# Designing a minibinder against a YkgJ family cysteine cluster protein

This site poses a problem of polar chemistry: carboxylates, lysines and exposed backbone surround a few hydrophobic side chains, and a binder must compensate for the water it displaces from them. The target is a YkgJ family cysteine cluster protein from a Candidatus Woesearchaeota archaeon. All structures and binding outcomes here come from computational prediction, with no experimental measurement.

Target sequence: MTEKFTKEESLNQYLECEKLLGILFEKSKFCYTECVSKLISRYPTTQPGNVGCCHNNFYISTDKGTSFLDKERERIYGHLKRNNEIINEMKKICDYHSEKGCLTTTHKSPKCVSFICSSYENYLFKKYGIIYSSNEIKKTLLEILSGKISLEEIKTFQDELINDISLIEKITTIK

Starting binder: GLRERLRRFVSRLGSDKFRLRARLGPDPDDPERFHVEVFVHDGDRDRDRDFDFYVTEDEFDLALARLERRILR

Backbone model:
């Protein structure tokens, strides 16, 4: 029998996973070291705050079951939104984008938490042997928010993330 | 080639309770990379998983080995 979690319990479980993913991204440092700095070098007139992959307000989820998460994000961070530039009909700089990165530090949408580009996914495999699957992670995060996943499966997911973080730490420390 | 290696991987891991399907495509951002996608239906847990990742041809066999460990875990 699967017990239902309250909305608050499911959100807390989500936020713990978000924290682990954030640690993984911080320790691997791909976007800063391998992407953003190279874009600035290649296009020297580009402002540092105008580079990156955070476009078209990805924080607005198109998935079901995110309403409580979305309400909490608006409550905590909504006053920080900016009227950022529309670059063209297909690209708008995200409302939460700033020169120092994303203005939200928690309560990111499942897409914002899980998605990395193909270059980053390959980098994690090439450097650390990590299989990073944005689709699998996003699906799991949505199951956590909906309360349709067992504690055992959440623990397994968290342990996989912790193992990945350990792989990054091991290789970084050896160097 | 790579499609045949992926087909053999799927065939070897499949069972009555553990159905796999796979797709191989290009990475539109890098002509040397391939998008690998493996769908797993785990009948025991009643869960579907969708593993997708990007690797070069040189990395393919090692990536499948690492994915297998992840699937069976």
């Amino acid at each position: 029998m699967t017990e239902k979690f309250t909305k608050e319990e499911s959100l807390n479980q989500y936020l713990e996973c978000e924290k682990l993913l954030g640690i993984l991204f911080e320790k691997s440092k791909f976007c800063y070291t391998e992407c953003v700095s190279k874009l600035i070098s290649r296009y020297p007139t580009t402002q540092p705050g105008n580079v990156g992959c955070c476009h078209n307000n990805f924080y607005i989820s198109t998935d079901k079951g995110t309403s409580f998460l979305d309400k909490e994000r608006e409550r905590i961070y909504g006053h920080l939104k900016r009227n950022n530039e529309i670059i063209n009909e297909m690209k708008k700089i995200c409302d939460y984008h700033s020169e120092k990165g994303c203005l939200t530090t928690t309560h990111k949408s499942p897409k914002c938490v899980s998605f990395i580009c193909s270059s980053y996914e390959n980098y994690l495999f090439k450097k650390y042997g990590i299989i990073y699957s944005s689709n699998e992670i996003k699906k799991t995060l949505l199951e956590i928010l909906s309360g349709k996943i067992s504690l055992e499966e959440i623990k397994t997911f968290q342990d996989e993330l912790i193992n990945d973080i350990s792989l990054i730490e091991k290789i970084t420390t050896i160097k | 080639g790579l499609r045949e290696r992926l087909r053999r991987f799927v065939s070897r891991l499949g069972s009555d309770k553990f159905r796999l399907r796979a797709r191989l495509g290009p990475d539109p951002d890098d002509p040397e990379r391939f998008h690998v996608e493996v769908f797993v239906h785990d009948g025991d847990r009643d869960r579907d998983r969708d593993f997708d990742f990007y690797v070069t041809e040189d990395e393919f066999d090692l990536a499948l080995a690492r994915l297998e460990r992840r699937i069976l875990r």

The 73-residue binder approaches mainly through strand 3 and helix 2. Each design mutates the incumbent, the best binder so far, and is compared with it. Mutations come in groups, so their individual effects can only be inferred.

## Design 1: Arg45→Thr, Tyr54→Arg, Arg66→Ala

Predicted binding is stronger, and this design becomes the incumbent. On strand 3, Tyr54 packs against target Ser118 and Glu121, whereas Arg54 forms a salt bridge and a backbone hydrogen bond with Glu121. Pairing that charge plausibly helps. In a loop, Thr45 settles against target Glu153, which Arg45 only grazes. On helix 2, Ala66 gives up the arginine's hydrogen bond to the target Gly129 backbone.

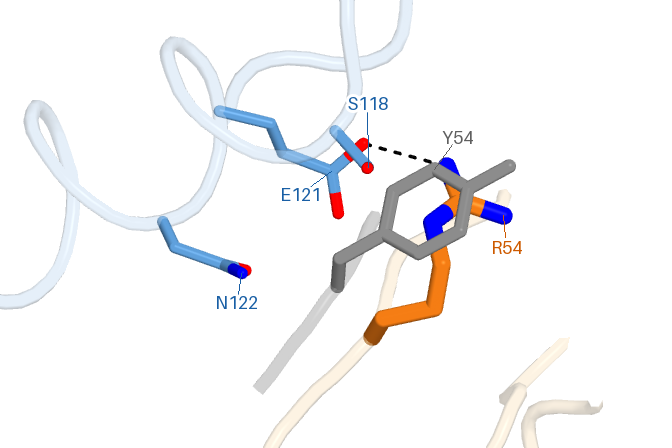
Tyr54→Arg beside target Ser118, Glu121 and Asn122, with the old side chain gray, the new one orange and target residues blue. These views use one predicted model apiece and draw its polar contacts as dashes; only those that persist from model to model count as bonds in the text.

## Design 2: Phe53→Leu, Arg54→Asn, Arg70→Lys

This design ranks far lower, with no reliable placement on the target. In the incumbent, Phe53 packs on target Ile131, Arg54 pairs with Glu121, and Arg70 on helix 2 links the Ile131 backbone to Glu160 and Asp164. Asparagine lacks the charge, and lysine may be unable to bridge partners as a guanidinium does.

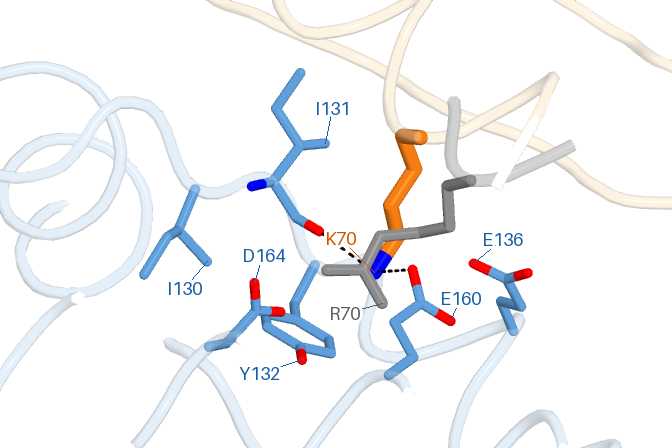
Arg70→Lys near target Ile131, Glu160 and Asp164.

## Design 3: Leu62→Asn, Ala66→Gly, Arg73→Lys

The result is a much poorer predicted binder whose position is uncertain. The incumbent's terminal Arg73 pairs with target Glu160, while Leu62 and Ala66 make only slight contact. Asparagine and glycine both favor helices less, so helix 2 itself may suffer.

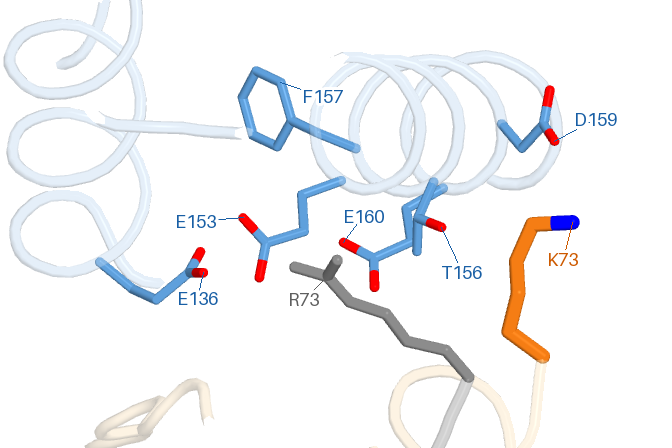
Arg73→Lys near target Thr156 and Glu160.

## Design 4: Asp50→Tyr, Val55→Ile, Leu67→Phe

Predicted binding is much weaker. Tyr50 packs on target Asn135, which Asp50 only brushes, but Ile55 loses the valine's contact with target Phe125. Phe67, like the leucine, hardly reaches target Ile131. The binder's Arg47 and Arg49 also lose packing, suggesting that the extra bulk shifts strand 3.

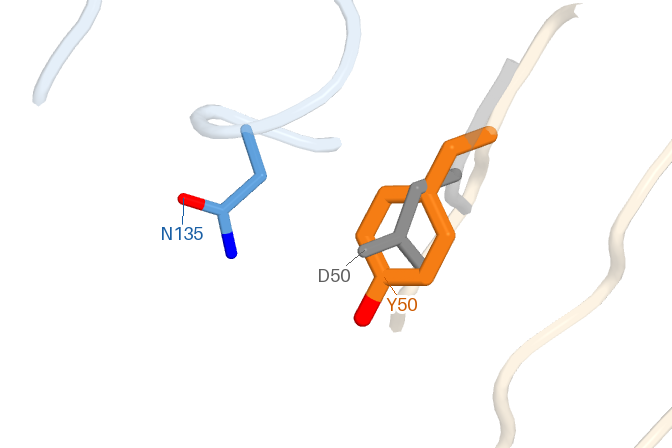
Asp50→Tyr beside target Asn135.

## Design 5: Phe51→Asp, Arg54→Gln, Ala66→Val

The design falls far below the incumbent and has no trustworthy docked structure. Phe51 packs on target Glu136, so aspartate there would put two carboxylates together. Gln54 cannot keep the salt bridge to target Glu121, and branched valine suits a helix less than alanine.

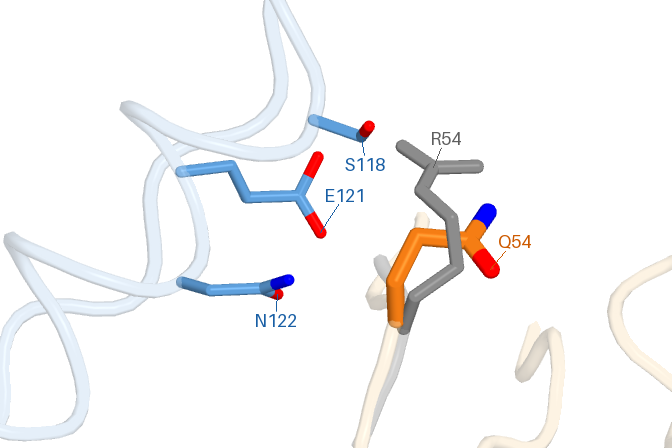
Arg54→Gln, overlaid on the earlier pose, near target Ser118, Glu121 and Asn122.

## Design 6: Asp48→Asn, Arg49→Glu, Arg54→Glu

Much weaker binding is predicted, without a dependable pose. In the incumbent, Arg49 pairs with target Glu136 and Glu160, and Arg54 with Glu121. Reversing both charges probably turns attraction into repulsion. Asp48 bonds to target Lys139 through backbone, which asparagine could in principle preserve.

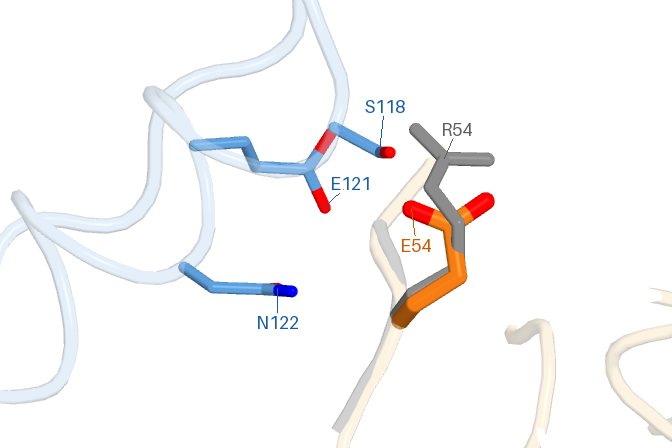
Arg54→Glu, overlaid on the earlier pose, near target Ser118, Glu121 and Asn122.

## Design 7: Thr45→Phe, Asp50→Thr, Leu67→Gly

This combination ranks much lower and cannot be placed with confidence. Thr45 rests on target Glu153, but Asp50 and Leu67 contribute little direct contact, so the interface explains little. Glycine at 67 may destabilize helix 2.

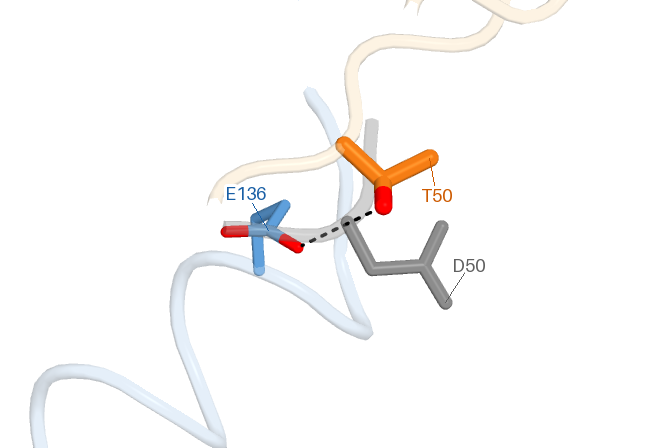
Asp50→Thr near target Glu136.

## Design 8: Arg47→Tyr, Asp50→Ser, Ala66→Leu

Here is a far poorer predicted binder, with no settled binding mode. The incumbent's Arg47 forms salt bridges with target Glu143 and Glu153, hydrogen bonds to Thr140 and packs on Ile149. Tyrosine offers packing but no charge, making it a likelier cause than the changes at lightly engaged 50 and 66.

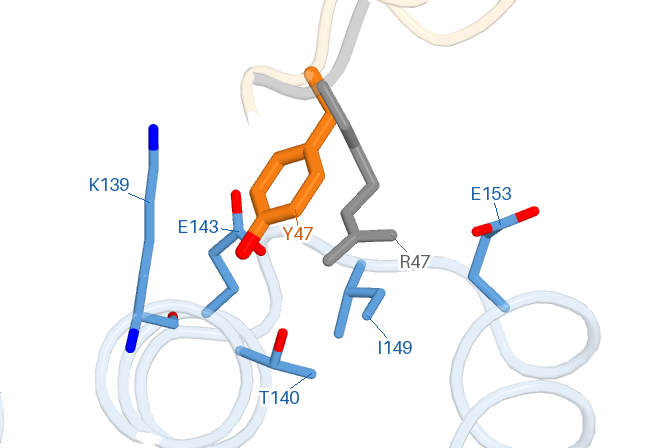
Arg47→Tyr, overlaid on the earlier pose, among target Thr140, Glu143, Ile149 and Glu153.

## Design 9: Asp50→Leu, Phe51→His, Leu62→Glu

Predicted binding weakens sharply, and the complex is poorly defined. Leucine would bring a nonpolar group beside target Ser133 and Asn135, histidine replaces the ring that packs on Glu136, and glutamate adds charge near Phe125. Any of these could contribute.

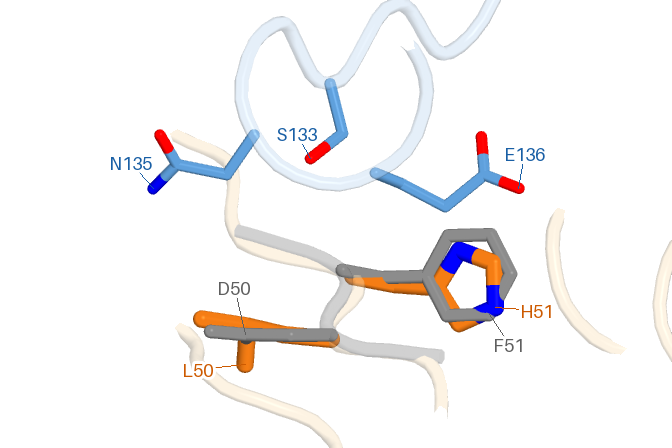
Asp50→Leu and Phe51→His, overlaid on the earlier pose, near target Ser133, Asn135 and Glu136.

## Design 10: Arg47→Asn, Phe53→Tyr, Ala66→Ile

The design ranks far lower and finds no convincing pose. Asn47 lacks the reach and charge that let arginine engage target Glu143 and Glu153. Tyr53 adds a hydroxyl and Ile66 adds bulk, both at positions near target Ile131.

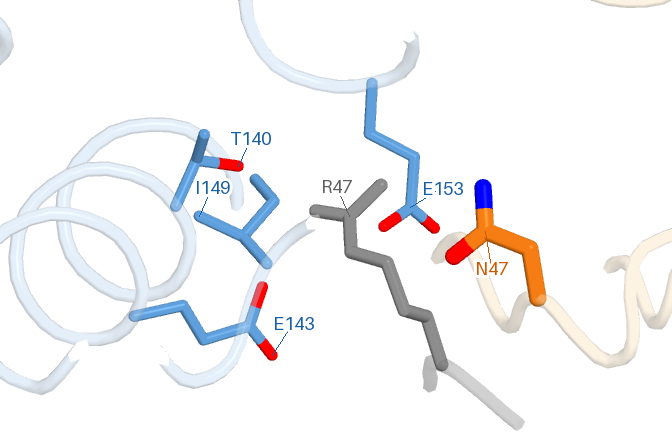
Arg47→Asn near target Thr140, Glu143, Ile149 and Glu153.

## Design 11: His35→Tyr, His41→Tyr, Glu59→Asp

This is a better predicted binder and becomes the incumbent. On helix 2, Asp59 keeps the glutamate's packing on target Phe125 and adds a salt bridge to Lys126, perhaps because the shorter side chain positions its charge better. On strand 2, neither histidine has a steady target contact; Tyr35 just grazes target Asn135 and Tyr41 stays unengaged, so any benefit from them may be indirect. The binder's Asp50 now hydrogen bonds to Asn135.

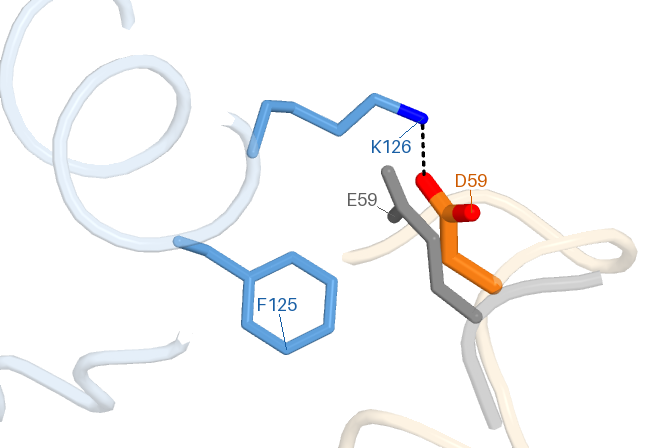
Glu59→Asp beside target Phe125 and Lys126.

## Design 12: Arg47→His, Asp48→Ile, Leu62→Ala

Predicted binding is far weaker. His47 hydrogen bonds to target Glu143 and packs on Glu153, but loses the arginine's salt bridges and its contacts with Thr140 and Ile149. A mostly neutral ring seems a poor substitute between acids. Positions 48 and 62 have little target contact before or after.

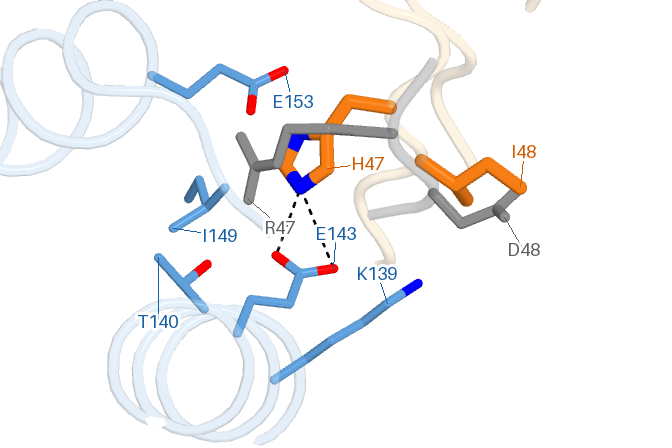
Arg47→His and Asp48→Ile near target Lys139, Thr140, Glu143 and Glu153.

## Design 13: Asp48→Trp, Asp50→Leu, Ala63→Trp

The design ranks well below the incumbent, a large drop. Trp48 gains a backbone hydrogen bond to target Lys139, and Trp63 extends the alanine's packing on Phe125 to Ile131. However, Leu50 loses the aspartate's bonds to target Ser133 and Asn135, and the binder's Arg49 loses its salt bridge to Glu136. The added packing apparently cannot repay the polar losses.

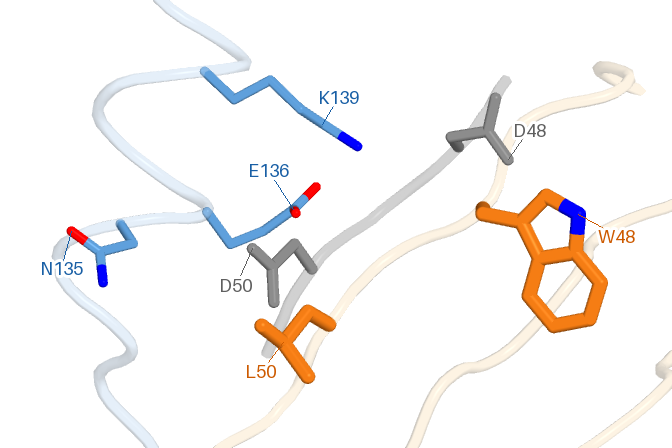
Asp50→Leu and Asp48→Trp near target Asn135, Glu136 and Lys139.

## Design 14: Phe51→Met, Ala66→Arg, Arg73→Leu

A much poorer predicted binder results, with no credible placement. Flexible methionine replaces the ring against target Glu136, arginine replaces the alanine now packing on Ile131, and leucine removes a charge near Glu160. The starting design accommodates Arg66, so crowding there is an incomplete explanation.

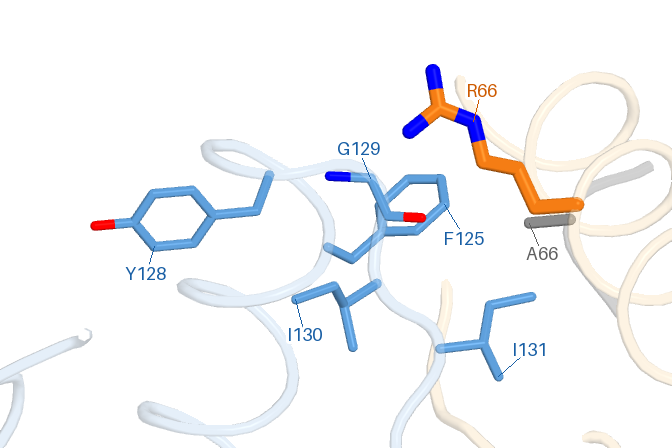
Ala66→Arg near target Phe125, Gly129 and Ile131.

## Design 15: Arg33→Asn, Arg54→Gly, Arg70→Tyr

Predicted binding drops steeply. On strand 2, Asn33 hydrogen bonds to target Asn122 instead of Ser118. Gly54 keeps the backbone bond to target Glu121 but loses the salt bridge. Tyr70 still bonds to the target Ile131 backbone, but its link to Asp164 is only a hydrogen bond. Neutral contacts seem not to replace charge pairs here.

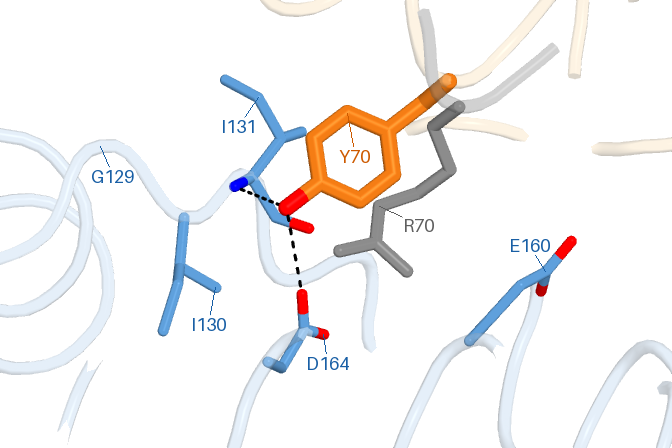
Arg70→Tyr near target Ile131, Glu160 and Asp164.

## What the predictions favor

Design 11 is the best overall, ranking far above the start with a confidently modelled interface. It carries Arg45→Thr, Tyr54→Arg, Arg66→Ala, His35→Tyr, His41→Tyr and Glu59→Asp.

Final binder: GLRERLRRFVSRLGSDKFRLRARLGPDPDDPERFYVEVFVYDGDTDRDRDFDFRVTEDDFDLALAALERRILR

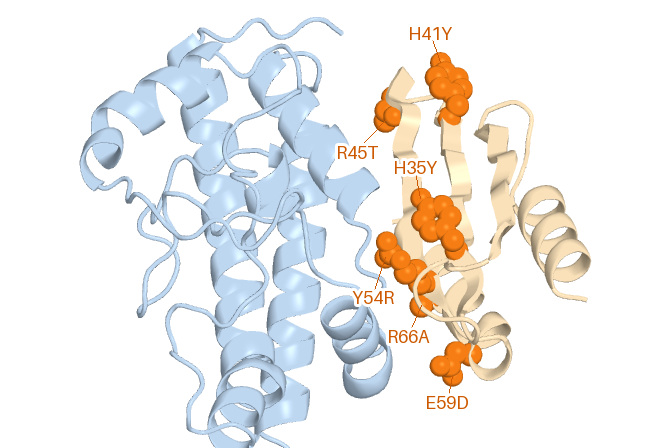
The final complex, with the target pale blue, the binder pale orange and side chains changed from the start as orange spheres.

Although no single mutation is isolated, the predictions favor arginines facing the target's acids: binder Arg47 at Glu143 and Glu153, Arg49 at Glu136 and Glu160, Arg54 at Glu121, and Arg70 at Asp164. The opposite charge, Asp59, suits target Lys126.

In the middle of strand 3, they favor short polar side chains, with binder Asp50 and Asp52 bonding to the target's Ser133 to Glu136 stretch. Modest packing completes the interface: binder Phe51 on target Glu136, Phe53 and Ala66 on Ile131, and Ala63 on Phe125.

The predictions argue against neutralizing or reversing the arginines that pair with acids, trading polar contacts for hydrophobic bulk, and putting glycine in helix 2.